Biochemist: The target is a Vagococcus protein annotated as a cysteine desulfurase, possibly just one domain of it. Our binder is a nanobody, numbered sequentially rather than by an antibody scheme.

The target sequence is MAFEQATSVLGSPVQYKMSPQAKRYTFKDLGFSETKQGNLQFDRALDMTVSKTGPRFKITVAKDLQTLKMGVTTPNGLKQINIYEKEEHAELRQNLEYMLNEMVSRGCFEVIS

The starting nanobody is QVQLVESGGGLVQAGGSLRLSCAASGSISYILLMGWYRQAPGKQREVVATSVSSFITTYADSVKGRFTISRDNDKNTVDLQMNNLKPEDTADYYCRAFVSSYGSKAEDYWGQGTQVTVSS

Structure prediction before any mutation:
């Protein structure tokens, strides 16, 4: 995955971009961590458990808050998972939407559809 | 499996109002996106307004302040209130829904369209 000005989760029709109103402290309140390079990273189990074996929702925001990358991956991060292609992922899709809606509501991202 | 039924189009004079309605029916557990798109003769289909997860909305610049999208997740409906209509709003209006159903993949559905004509 590469940093983009607008991106979406594989299989989703909804694209997201950085909000011009985004603030670093809001990302930290939402559970992002800062890297040595100054980027912001988010990583959560998509099944909303403490399990380490299921799909993970990951976001990286560049330190200048102008670009981002996001995706649902295997636990080791090596493969993207399309959670829109199989019936068994219906609850995961709802969980993804819940987290993204909170980030939009807090002014971190904006939707482009 | 899922059907979108649109209503509310018609002929209206400039400055008037119309309300479009779209109902989704069938095997639905979750609708990620519902929205309204339009296509005028000789032009490409364009987004008018969308609702993502019931409280996040987007609007085309040309309709901001005049059109209001509203969504009812209990009824699986999306409405478009169109006020202060202008001749340039004349188009076929299409409902779209990206639907996740328990036991199936997520898919896009489109309505058949409803014509809006705004006379000057």
């Amino acid at each position: 995955m590469a940093f983009e000005q607008a991106t979406s989760v594989l299989g989703s029709p909804v694209q997201y971009k950085m909000s011009p109103q985004a603030k670093r402290y809001t990302f930290k309140d939402l559970g992002f961590s800062e890297t040595k390079q100054g980027n912001l990273q988010f990583d959560r189990a998509l099944d909303m458990t403490v399990s380490k074996t299921g799909p993970r929702f990951k976001i990286t925001v560049a330190k200048d808050l102008q670009t981002l990358k996001m995706g649902v991956t295997t636990p080791n991060g090596l493969k993207q998972i399309n959670i829109y292609e199989k019936e068994e992922h219906a609850e995961l899709r709802q969980n993804l939407e819940y987290m993204l809606n909170e980030m939009v509501s807090r002014g971190c991202f904006e939707v482009i559809s | 499996q899922v059907q979108l039924v649109e209503s509310g189009g018609g002929l209206v004079q400039a400055g008037g109002s119309l309300r479009l309605s779209c109902a989704a029916s069938g095997s639905i557990s979750y609708i990620l996106l519902m929205g309204w798109y339009r296509q005028a003769p000789g032009k490409q289909r364009e987004v008018v307004a969308t609702s993502v997860s019931s409280f996040i909305t987007t609007y085309a610049d040309s309709v901001k302040g005049r059109f209001t999208i509203s969504r009812d997740n209990d009824k699986n409906t999306v409405d478009l209130q169109m006020n202060n209509l202008k001749p340039e709003d004349t188009a076929d209006y299409y409902c779209r829904a990206f639907v996740s159903s328990y036991g199936s993949k997520a898919e896009d559905y489109w309505g058949q369209g409803t014509q809006v004509t705004v006379s000057s």

Where does it sit?

Structural biologist: On the target helix running through R93, E97 and N101, the loops around P13 and Y84, and the chain's end, V111 to S113. All structures and binding changes here are computed predictions, not measurements.

Biochemist: The first design mutates the nanobody with L32->Y + S104->G + D108->T. What happens?

Structural biologist: In CDR1, L32 lies against target P13, V14 and E97. In CDR3, the S104 backbone hydrogen-bonds to target R93, and D108 has no steady partner. Predicted binding is stronger, making this the current lead. Y32 meets target Y84 and R93 and hydrogen-bonds to the latter, while binder residues 100 and 104 lose their bonds to it. Tyrosine's ring and hydroxyl plausibly suit that aromatic and charged pair, though no mutation is isolated.

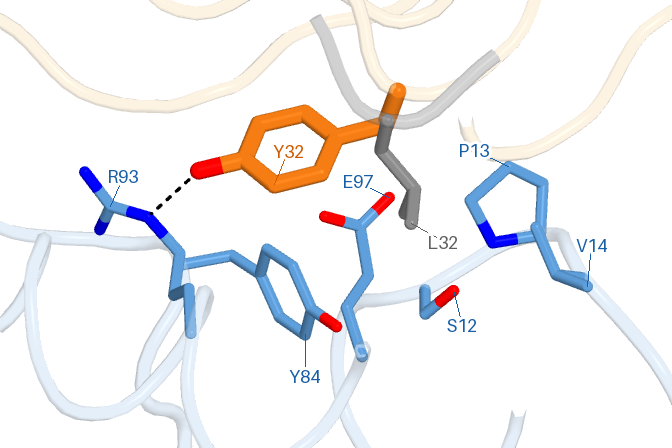
L32->Y near target Y84, R93 and E97, with the old side chain gray, the new one orange and target residues blue. Here and below, any dashes link polar atoms that lie close in one sampled model; the text counts only contacts that most of the models share.

Biochemist: What about F55->I + T58->V in CDR2?

Structural biologist: F55 only grazes target N101, and T58 rests on target V111. The pair is predicted to stabilize the complex and becomes the current lead. I55 settles against N101, and V58 keeps the V111 contact, although binder S53 loses a hydrogen bond to target E97. Swapping threonine's hydroxyl for a methyl probably suits the nonpolar V111.

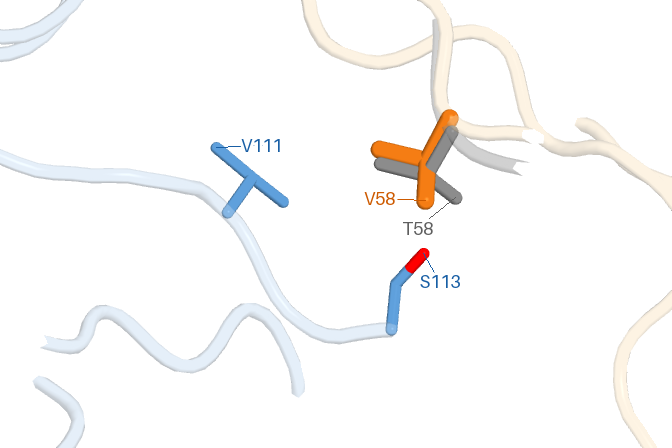
T58->V beside target V111 and S113.

Biochemist: And I56->V + V58->N + F98->Y?

Structural biologist: I56 touches target N101, V104 and V111, V58 shares V111, and CDR3's F98 sits against target S12, P13 and Y84. Predicted binding is much weaker. No reliable pose emerges, so I can only infer that shrinking or adding polarity to these nonpolar side chains is costly.

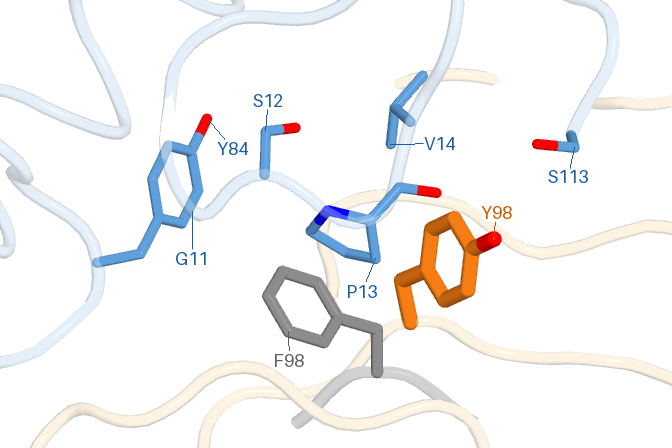
F98->Y near target S12, P13 and Y84.

Biochemist: How does S53->T + I55->E + F98->M fare?

Structural biologist: S53 contacts target E97 and hydrogen-bonds to target N101, which I55 also touches. F98 lies by the target's P13. This is expected to hurt badly, and the nanobody's placement becomes uncertain. Losing the ring, or putting a negative charge near E97, could be responsible.

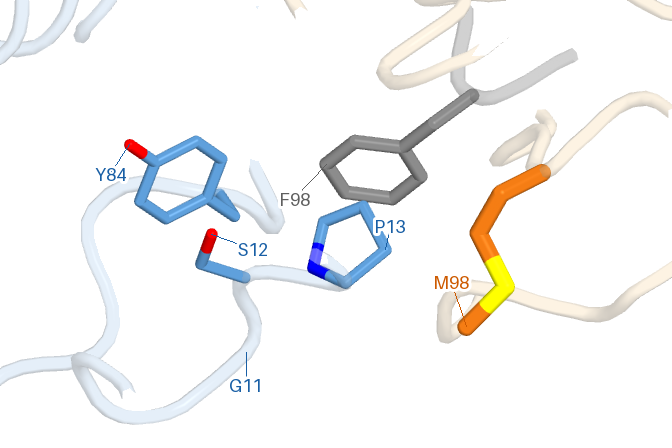
F98->M near target P13 and Y84.

Biochemist: Suppose we leave I55 alone and take S53->T + F98->L?

Structural biologist: That alters the same contacts, S53 with the target helix and F98 with the target loops. The complex is predicted to be greatly destabilized, with no dependable pose. So glutamate at 55 isn't needed for such a drop, but either remaining site could explain it.

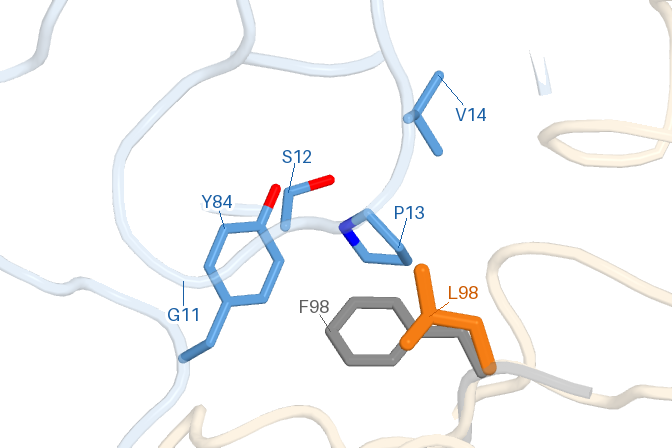
F98->L laid onto the current lead's pose, near target P13 and Y84.

Biochemist: What comes of Y30->F + V52->L + G103->D?

Structural biologist: Y30 hydrogen-bonds to target E97, V52 touches target V14, and the G103 backbone bonds to target E87. Predicted binding is far weaker, and the pose is unresolved. Phenylalanine lacks the hydroxyl, leucine may crowd V14, and aspartate may repel E87.

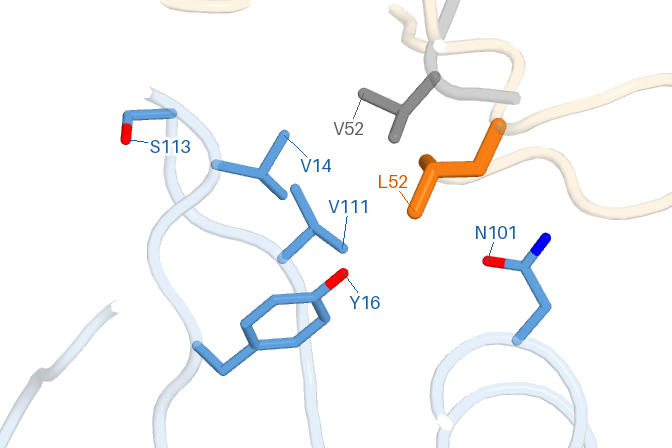
V52->L near target V14 and V111.

Biochemist: And Y30->F + Y32->E + S53->T?

Structural biologist: The originals hydrogen-bond to target E97, R93 and N101, respectively. Together the mutations are expected to hurt severely, leaving no trustworthy pose. Glutamate could in principle pair with R93, but it cannot supply a ring against target Y84.

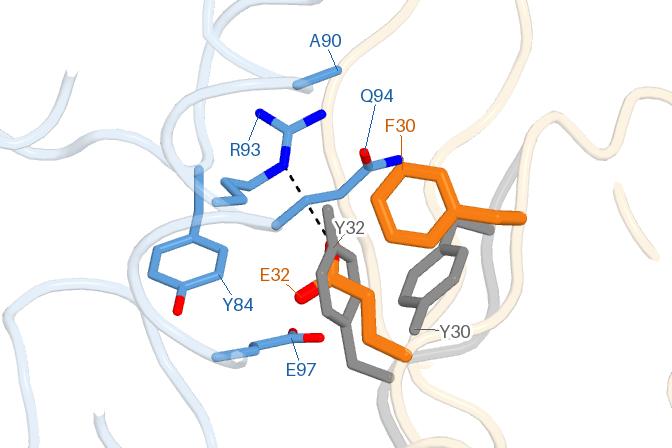
Y32->E + Y30->F near target Y84, R93 and E97.

Biochemist: What does S54->G + V58->D + E107->R do?

Structural biologist: Of these, only V58 has a steady partner, target V111. Predicted binding is weaker, even though binder S53 regains its bond to target E97. D58 merely brushes target V111 and I112, while G54 and R107 stay uninvolved. A charge replacing a nonpolar contact is the likeliest cause.

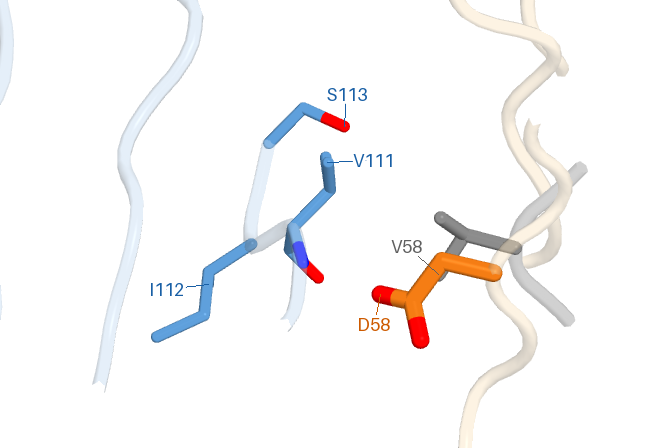
V58->D beside target V111, I112 and S113.

Biochemist: Now consider Y32->S + G103->S + G104->D.

Structural biologist: Y32 engages target Y84 and R93, G103 bonds to target E87, and G104 skims target K86 and E87. The design is predicted to destabilize the complex substantially. Serine seems too short to replace Y32, and the E87 bond disappears. Binder V52 also leaves target V14. A restored bond from binder S100 to R93 doesn't compensate.

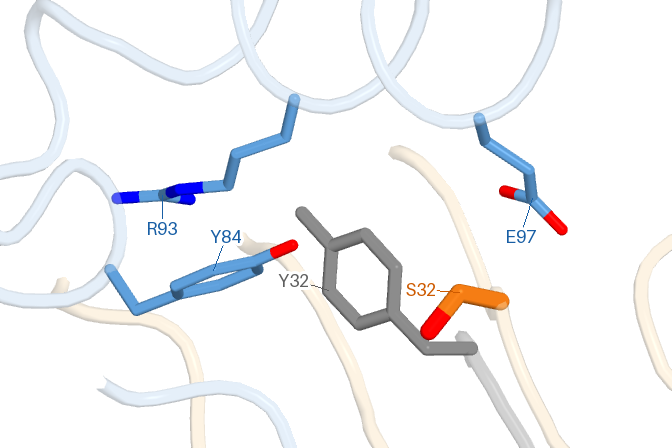
Y32->S near target Y84, R93 and E97.

Biochemist: How about L33->G + I55->V?

Structural biologist: L33 lightly touches target V14 and S113, and I55 leans on target N101. Predicted binding comes out much weaker, with no settled pose. L33's slight contacts don't explain that. Glycine might loosen the binder's own structure, or valine might fall short of N101.

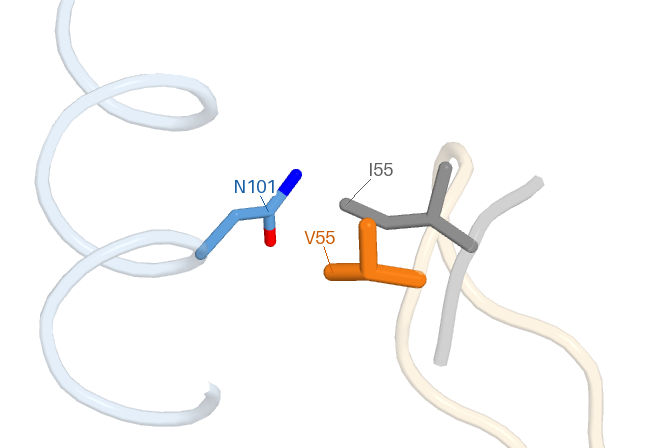
I55->V laid onto the current lead's pose, beside target N101.

Biochemist: What is predicted for Y30->R + Y32->F + T50->I?

Structural biologist: Their hydrogen-bond partners on the target are E97, R93 and S113, in that order. The mutations are expected to hurt considerably. R30 forms a salt bridge with E97, but F32 loses the R93 bond and the contact with target Y84, and I50 loses the S113 bond. The salt bridge apparently cannot make up for the missing hydroxyls.

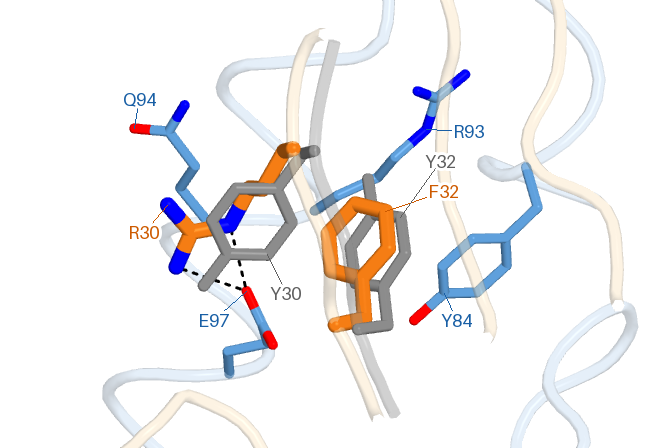
Y32->F + Y30->R near target Y84, R93, Q94 and E97.

Biochemist: And Y32->R + L33->I + Y102->N?

Structural biologist: Y32 sits against target Y84 and R93. L33 and Y102 have only glancing contacts, the latter with target E87. Predicted binding is far weaker, and no convincing pose forms. Placing arginine beside the target's R93 may cause repulsion.

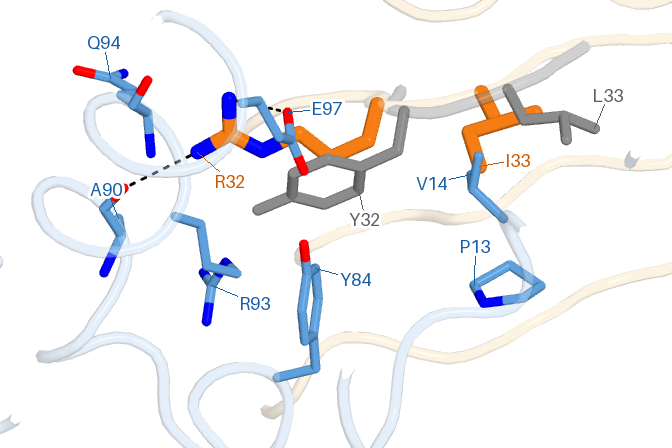
Y32->R + L33->I near target V14, Y84 and R93.

Biochemist: What of S53->Y + I56->Y + F98->V?

Structural biologist: S53 and I56 meet the target helix around N101, and F98 meets target P13 and Y84. This is predicted to destabilize the complex sharply, leaving the pose in doubt. The tyrosines may crowd the helix, while valine gives up the aromatic surface.

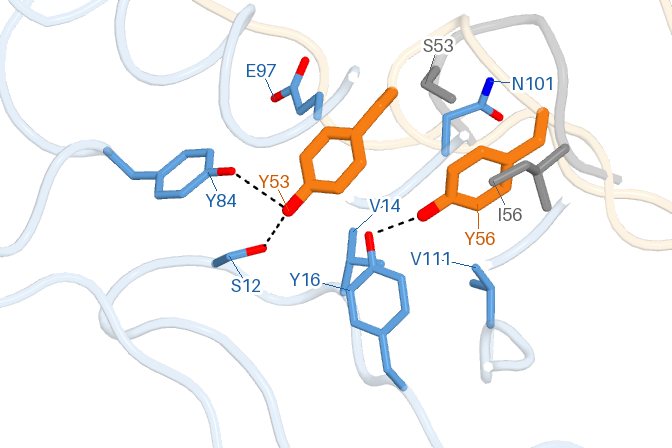
S53->Y + I56->Y near target E97, N101 and V111.

Biochemist: How does S53->G + S54->R + Y102->R compare?

Structural biologist: S53 touches target E97 and bonds to target N101, S54 has no steady partner, and Y102 grazes target E87. The design is expected to help, and it becomes the current lead. G53 bonds to N101 through its backbone, and neither arginine makes a lasting contact. Glycine may fit the helix more easily, or the positive charges may complement nearby glutamates, but the contacts don't settle it.

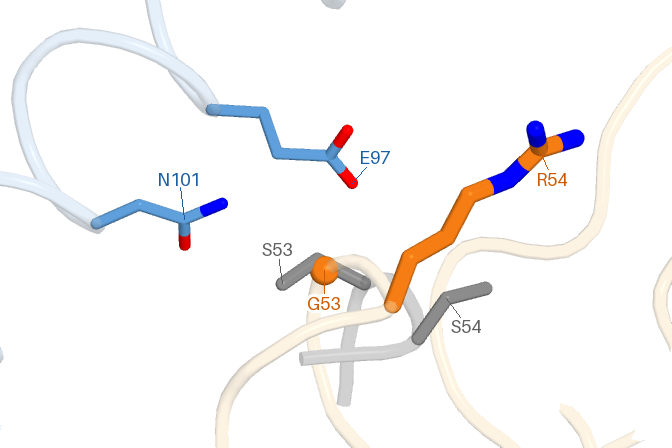
S53->G + S54->R near target E97 and N101.

Biochemist: From there, I56->L + F98->L?

Structural biologist: I56 spans target N101, V104 and V111, while F98 covers target S12, P13 and Y84. Predicted binding is much weaker, without a credible pose. Both replacements are hydrophobic, which suggests that shape matters at one or both positions.

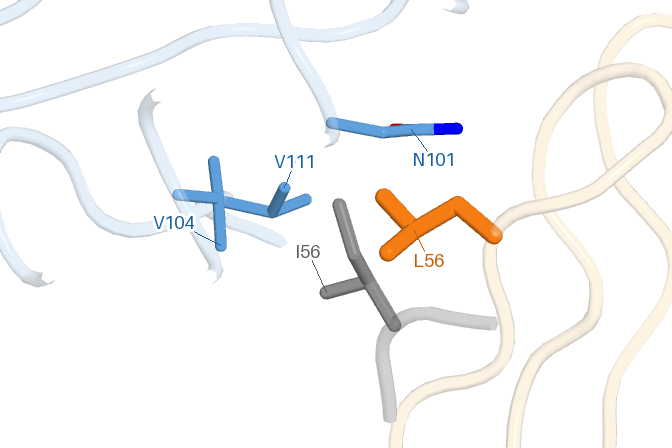
I56->L near target N101, V104 and V111.

Biochemist: And T50->K + F98->L + A106->G?

Structural biologist: T50 bonds to target S113, F98 touches target Y84, and A106 both rests on Y84 and pairs with it backbone to backbone. These mutations are expected to hurt greatly, and the pose is again uncertain. Lysine may be too long, and the smaller residues may leave Y84 poorly covered.

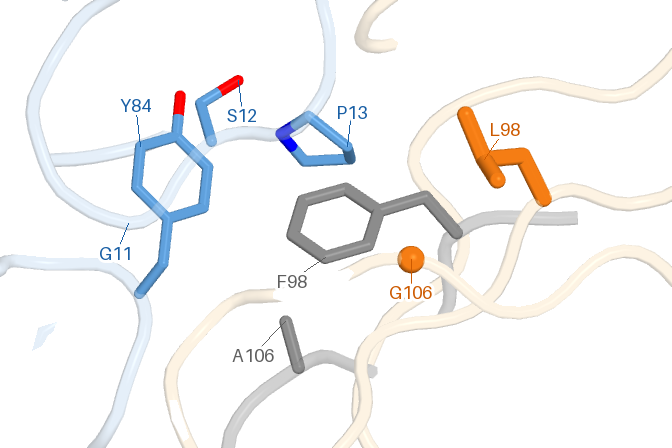
F98->L + A106->G near target P13 and Y84.

Biochemist: Which design is best overall?

Structural biologist: The one carrying L32->Y + S53->G + S54->R + F55->I + T58->V + Y102->R + S104->G + D108->T. Its predicted binding is far stronger than the start's, with a confidently modelled interface.

Its sequence is QVQLVESGGGLVQAGGSLRLSCAASGSISYIYLMGWYRQAPGKQREVVATSVGRIITVYADSVKGRFTISRDNDKNTVDLQMNNLKPEDTADYYCRAFVSSRGGKAETYWGQGTQVTVSS

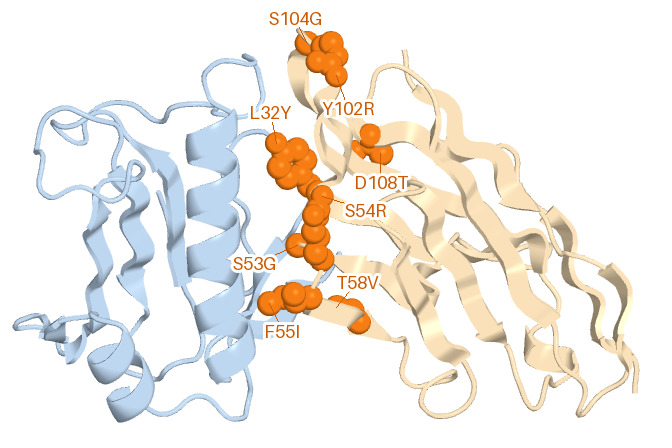
The final complex, with the target pale blue, the binder pale orange and side chains that differ from the start as orange spheres.

Biochemist: So what does this target want from a binder?

Structural biologist: The predictions favor tyrosines at binder positions 30 and 32, hydrogen-bonding to target E97 and R93, and F98 against target P13 and Y84. In CDR2, they favor T50's hydroxyl at target S113, little or no side chain at 53, and the branched nonpolar V52, I55, I56 and V58 over target V14, N101, V104 and V111. In CDR3, G103 and A106 supply backbone bonds to target E87 and Y84.

They disfavor removing those hydroxyls, replacing F98, enlarging 53, or putting charge at 32, 55 or 58. Every design combines mutations, so each single-position preference remains an inference.